# Fitting a minibinder to a helical face of a Sphingobacterium RNA polymerase

The surface this binder covers is built from helices, with aromatic side chains and a methionine lying among polar and charged groups. It belongs to an RNA polymerase from Sphingobacterium, and the sequence shown may be a single domain. The binder, 78 residues long, meets it with its second and third helices.

Target sequence: MESNQVESQIEHKILRCLKDGDMQAFSLVYNFYWDGLYTFALRLMKEESLAQDVLHDVFTELWARHKRLNIQSSLKDYLFICTKNRCFKLLGKLRRLNELEEHLLLDIAVEHDELSYKELSDQLDGLLARLPTKTRAIFIMSREDDLSYKQIAKKMNLSIKSVEYHISKVLNKLRKAL

Starting binder: SERYEIIEKYFETLRELAKELIAKYNFSQHQISLMEILLRIFKRFMDSLDPDDISEEEFEEAEKLFKAIAILFQLIPQ

Predicted structure:
Amino acid sequence: MESNQVESQIEHKILRCLKDGDMQAFSLVYNFYWDGLYTFALRLMKEESLAQDVLHDVFTELWARHKRLNIQSSLKDYLFICTKNRCFKLLGKLRRLNELEEHLLLDIAVEHDELSYKELSDQLDGLLARLPTKTRAIFIMSREDDLSYKQIAKKMNLSIKSVEYHISKVLNKLRKAL
Amino acid sequence: SERYEIIEKYFETLRELAKELIAKYNFSQHQISLMEILLRIFKRFMDSLDPDDISEEEFEEAEKLFKAIAILFQLIPQ
Repeated sequence: MESNQVESQIEHKILRCLKDGDMQAFSLVYNFYWDGLYTFALRLMKEESLAQDVLHDVFTELWARHKRLNIQSSLKDYLFICTKNRCFKLLGKLRRLNELEEHLLLDIAVEHDELSYKELSDQLDGLLARLPTKTRAIFIMSREDDLSYKQIAKKMNLSIKSVEYHISKVLNKLRKAL
Repeated sequence: SERYEIIEKYFETLRELAKELIAKYNFSQHQISLMEILLRIFKRFMDSLDPDDISEEEFEEAEKLFKAIAILFQLIPQ
């Protein structure tokens, strides 16, 4: 009980200092959250350079908005949501995700603390691993091999609508789990 | 303007300081990224300015930001 009040008071003080343009408060936030955010971003992006780009954008934007911060959840949760959203936006840009797939990924919500985000990341991986083999293969071709639905359909000897069905099934399962 | 030229010199000074520190110390990836983020923060601030019409408040903010970043750069090796 007292530790929860102390943590809340420390976070509130850090947020006030950030709003006032205290660069040392910014550095404290960076040093405390970098490793957790980086690990999370790396798990989604699967490349170190892309994860670094995401983190650079997240922290640069945090400073750009420091005077107008309106954080209703914890600072940790805010940073993880920002990181997740930036990851999905970049994935959409790089992998040319279709409008439906990108929309669903952007709607996925993630609750955060350091232990919670690692558990959530493991839950996401476990959920993907439990997909039927065919469905997972189609999703991986779209995401990792950068194949269009038309190319996947040809390669798997399926209709484009069947490919859309399988991708939608993956995204719906992700949405229900999160 | 003279104010903008001084702000540009602040940015170049920060870039040079970062290069000197990186050459002197074995920084981790997250330390190098912090310096890059701080440089990007200053650059974005500088790019938000009208080079021909910089208010006293904007110039004071640039000087404050320059000093704060320079101090942080010196603290990173600690």

All structures and outcomes here come from a structure prediction model, and real binding may differ. Each variant is built on and compared with the reference, meaning the best design up to that point.

## Helix 2 along Phe26 and Glu61

The first variant changes binder Ile41 to Asp and Arg44 to Met, and it comes out far behind in the prediction. In the reference, Ile41 rests against target Phe26 and Trp63, while Arg44 forms a salt bridge with target Glu61. The model cannot place the variant reliably. Putting a carboxylate among aromatic rings and removing a charge pair could both be costly, but their effects cannot be separated here.

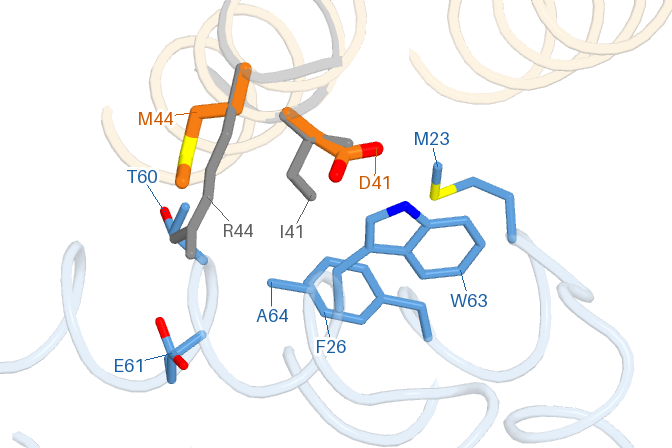
Ile41 to Asp and Arg44 to Met, laid onto the reference pose near target Phe26, Glu61 and Trp63, with old side chains gray, new ones orange and target residues blue. The close-ups each come from a single predicted structure, whose polar contacts are dashed; only those that persist from model to model count as bonds in the text.

Binder Leu38 to Met, together with Arg44 to Ala, is strongly disfavored by the calculation. Met38 touches target Met23 and Phe26 as leucine does, but Ala44 has no lasting contact. The pose also changes, bringing binder Tyr4 and Glu8 against target Lys161. The lost Glu61 salt bridge is a plausible cause, though the methionine may share the blame.

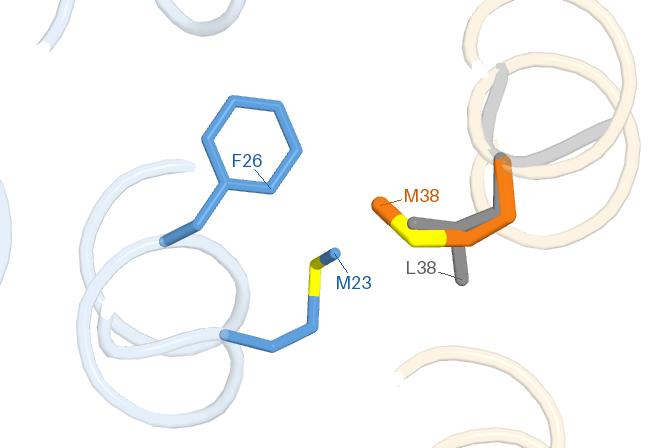
Leu38 to Met beside target Met23 and Phe26, with the old binder laid onto the new pose.

## Helix 3 over Met23

With binder Leu65 changed to Ile, predicted binding is reduced. Leucine only grazes target Met23 and Trp63, and isoleucine just brushes Met23. So small a difference hardly explains the result; isoleucine, which branches next to the backbone, may fit the binder's own helix less well.

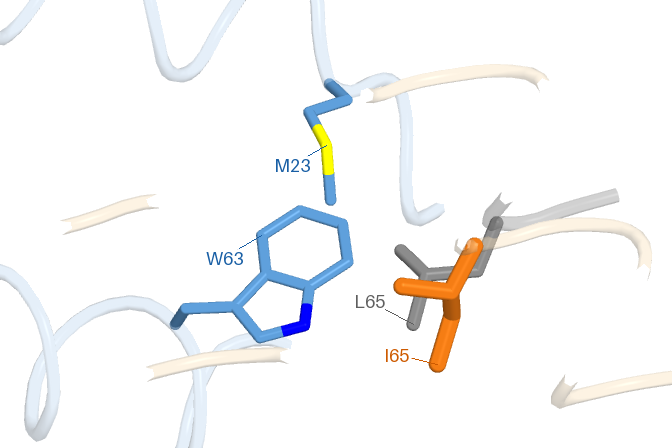
Leu65 to Ile, with target Met23 and Trp63.

Binder Leu72 to Pro comes out behind in the prediction. Leucine lies across target Met23, Gln24 and Ser27, whereas proline holds on to none of them. Proline also lacks the backbone NH used in helical hydrogen bonds, so it may disturb helix 3.

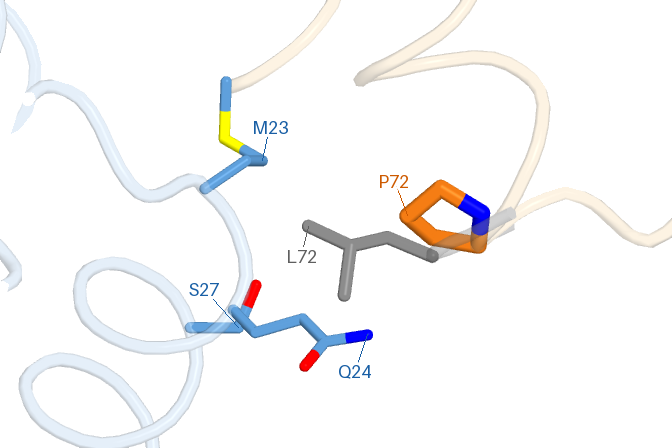
Leu72 to Pro, with target Met23, Gln24 and Ser27.

## The start of helix 2, around Tyr30 and Trp34

Changing binder His30 to Lys is favored by the calculation. Histidine sits against target Trp34 and has a backbone hydrogen bond with target Tyr30. Lysine keeps both, adds packing against Tyr30 and Asn31, hydrogen bonds to the Asn31 backbone and forms a salt bridge with target Asp35. Its flexible carbon chain seems suited to lying along the rings while the charged tip reaches polar partners. This variant becomes the reference.

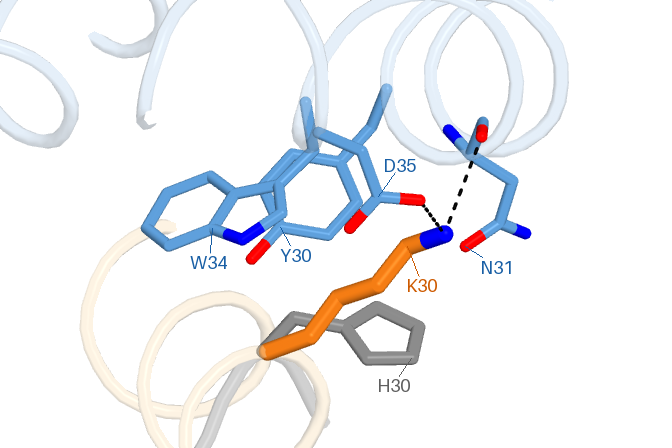
His30 to Lys, with target Tyr30, Asn31, Trp34 and Asp35.

Binder Leu34 to Tyr reduces predicted binding. Like leucine, tyrosine lies against target Tyr30 and keeps a backbone hydrogen bond with it, and it also touches and hydrogen bonds to target Ser27. Elsewhere, however, binder Leu38 loses target Met23, Leu65 loses Trp63 and Leu72 loses Ser27. Accommodating the ring and its hydroxyl may nudge those neighbors out of place.

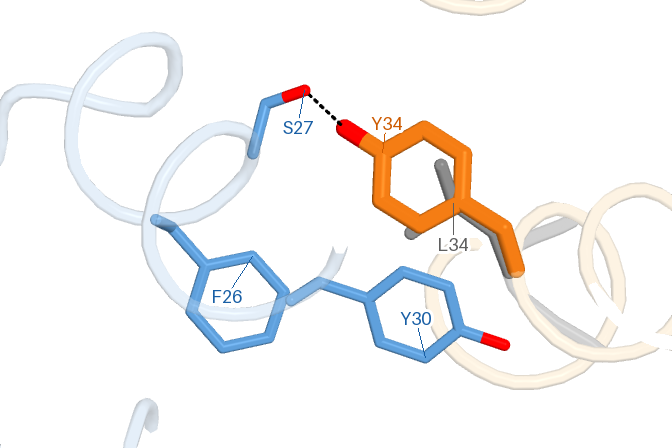
Leu34 to Tyr, with target Phe26, Ser27 and Tyr30.

When binder Gln29 becomes Thr, predicted binding is essentially unchanged. Glutamine leans on target Gln52, and the shorter threonine leans on target Trp34 instead. One contact apparently substitutes for the other, and the reference keeps Gln29.

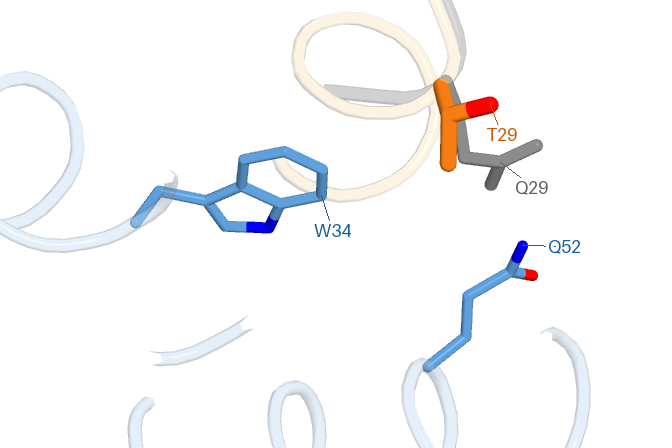
Gln29 to Thr, with target Trp34 and Gln52.

Binder Lys30 to Glu falls far behind in the prediction, leaving no trustworthy pose. In the reference, the lysine's positive tip pairs with target Asp35 and donates a hydrogen bond to the Asn31 backbone. Glutamate can play neither role and would probably be repelled by Asp35.

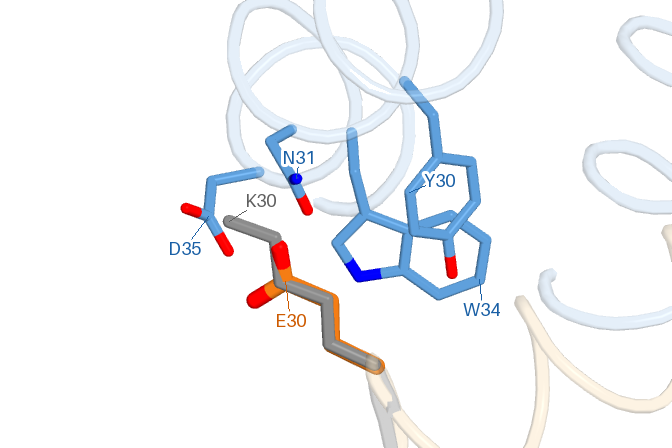
Lys30 to Glu, laid onto the reference pose near target Tyr30, Asn31, Trp34 and Asp35.

The next variant combines binder Phe27 to Leu with Ser33 to Val, and predicted binding is improved. Position 27 lies in a loop and makes no persistent target contact with either side chain. At position 33, serine's hydrogen bond to target His56 gives way to valine's packing against target Tyr30 and Gln52, while binder Leu65 loses its touch on target Trp63. Better nonpolar cover may explain the gain, but the loop substitution could contribute from within the binder. Both are carried into the new reference.

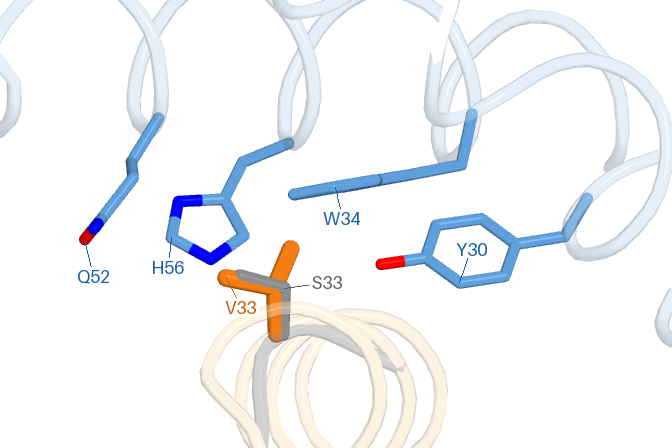
Ser33 to Val among target Tyr30, Trp34, Gln52 and His56, with the old binder laid onto the new pose.

## Helix 3 beside Ser27

Binder Leu72 to Glu comes out ahead in the prediction. Glutamate gives up leucine's packing against target Gln24 and Ser27, but stays on Met23 and gains a hydrogen bond to Ser27. The site appears to suit a side chain with a nonpolar stem and a polar end, and glutamate, unlike proline, sits comfortably in a helix. Glu72 joins the reference.

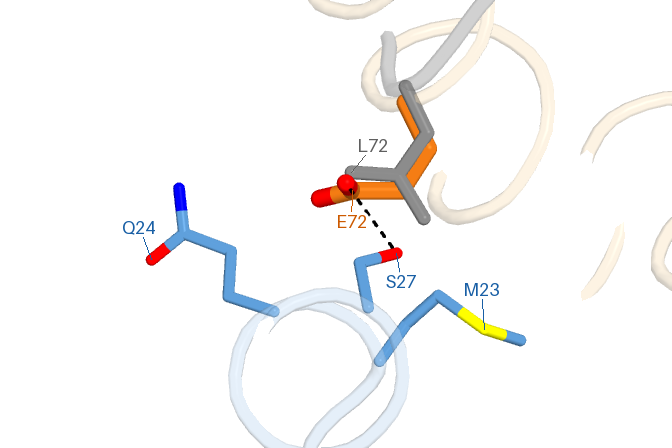
Leu72 to Glu, with target Met23, Gln24 and Ser27.

## Helix 2 against the aromatic patch

For binder Leu34 to Ile, predicted binding is sharply reduced. Both side chains touch target Tyr30, and the backbone hydrogen bond survives. The variant even gains a hydrogen bond from binder Gln29 to target Gln52, and binder Arg40 and Arg44 meet target Thr60. These contacts do not account for the drop. Branching so near the backbone may fit poorly where the helices approach closely.

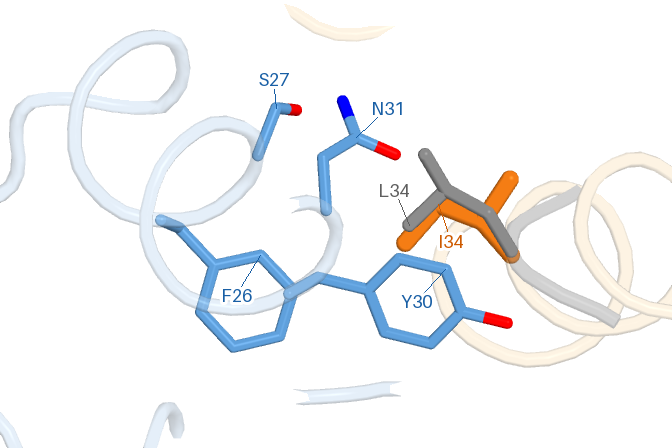
Leu34 to Ile, with target Phe26, Ser27, Tyr30 and Asn31.

The calculation heavily disfavors binder Ile37 to Ala. Isoleucine nestles among target Phe26, Tyr30, His56 and Phe59, while alanine only skims His56 and Thr60. Binder Glu36 also loses its hold on His56, and Val33 moves from target Trp34 toward His56. Although binder Arg40 picks up Thr60, the likely result is a poorly filled hydrophobic pocket at the center of the interface.

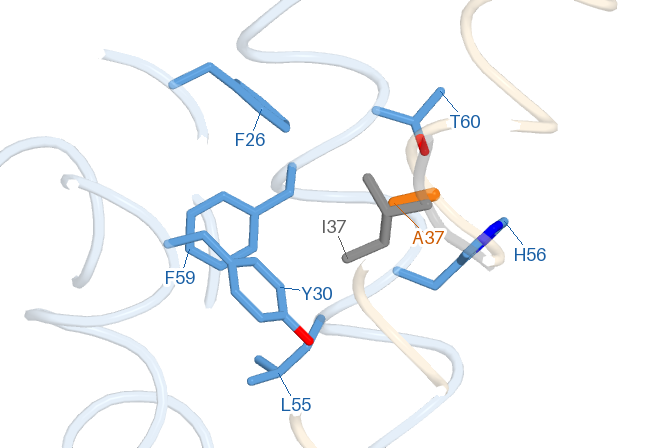
Ile37 to Ala, with target Phe26, Tyr30, His56, Phe59 and Thr60.

Replacing binder Lys30 with Trp puts the variant far behind in the prediction. Tryptophan retains the packing against target Tyr30, Asn31 and Trp34 and the backbone bond with Tyr30, but loses the hydrogen bond to the Asn31 backbone. In the current reference, lysine has no steady salt bridge to Asp35, so that pairing is not the whole story. Taken with histidine and glutamate, the result suggests a preference for a slender, positively charged hydrogen bond donor.

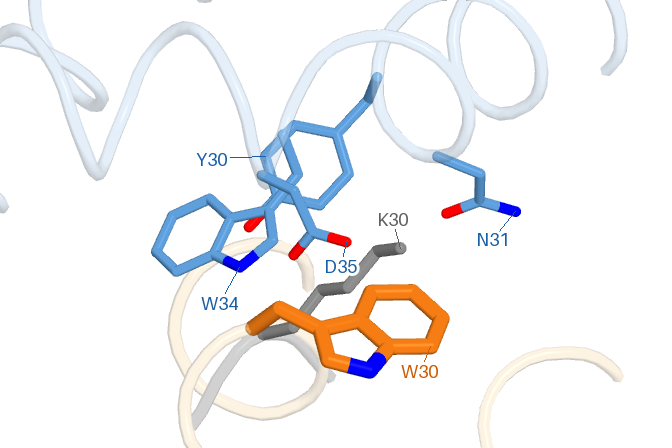
Lys30 to Trp, with target Tyr30, Asn31, Trp34 and Asp35.

Binder Leu34 to Phe leaves predicted binding about level. The ring keeps leucine's contacts with target Tyr30 and extends to target Phe26 and Ser27, with no net benefit, so Leu34 stays. Since a ring fits here, tyrosine's setback may stem from its hydroxyl, although that variant was built on an earlier reference.

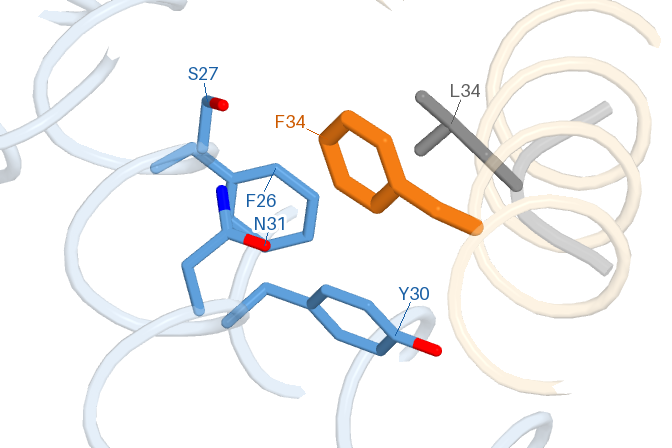
Leu34 to Phe, with target Phe26, Ser27, Tyr30 and Asn31.

Trimming binder Leu34 to Ala is disfavored by the calculation. Alanine still touches target Tyr30 and preserves the backbone hydrogen bond, but presumably buries less surface. It suffers less than isoleucine does, which suggests that shape matters here as well as size.

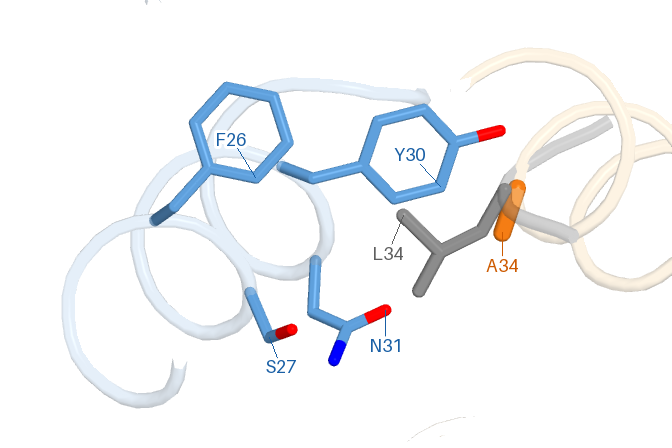
Leu34 to Ala, with target Phe26, Ser27, Tyr30 and Asn31.

Pairing binder Leu34 to Ile with Leu65 to Ala greatly reduces predicted binding. In the reference, Leu34 lies on target Tyr30 and Leu65 lightly touches target Met23 and Trp63; for the variant, the model settles on no dependable arrangement. Ile34 alone already carries a large penalty but still yields a pose, so shrinking Leu65 may weaken the structure further.

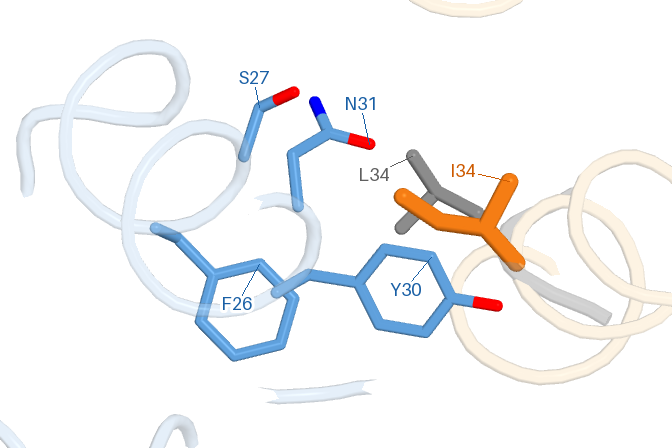
Leu34 to Ile from the paired variant, with target Phe26, Ser27, Tyr30 and Asn31.

## The interface as a whole

The best design carries Phe27 to Leu, His30 to Lys, Ser33 to Val and Leu72 to Glu. It comes out far ahead of the starting binder in the prediction, with a confidently modelled interface.

Final binder: SERYEIIEKYFETLRELAKELIAKYNLSQKQIVLMEILLRIFKRFMDSLDPDDISEEEFEEAEKLFKAIAIEFQLIPQ

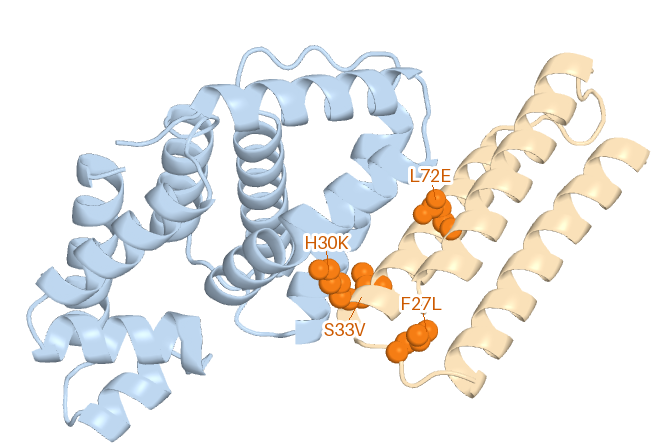
The final complex, with the target pale blue, the binder pale orange and side chains that differ from the start shown as orange spheres.

The predictions favor a hydrophobic stripe along helix 2, laid over the target's aromatic patch. Binder Ile37 needs its bulk among target Phe26, Tyr30, His56 and Phe59, with binder Leu38 and Ile41 extending the cover to target Met23 and Trp63. Binder position 34 suits leucine or phenylalanine, both nonpolar and unbranched next to the backbone. Valine fits at binder position 33, though its gain comes only in company with Leu27.

Around that stripe, the calculation prefers long side chains with polar tips: binder Lys30 reaching the target's Asn31 backbone, and binder Glu72 lying on target Met23 while bonding to Ser27. Binder Glu36 hydrogen bonds to target His56, and binder Arg40 and Arg44 pair with target Asp57 and Glu61. Binder position 29 accepts glutamine or threonine.

In the binder, the predictions argue against glutamate or tryptophan at 30; isoleucine, tyrosine or alanine at 34; alanine at 37; isoleucine at 65; and proline at 72. Adding a charge at 41 or removing Arg44 also looks risky, though the evidence comes only from paired substitutions.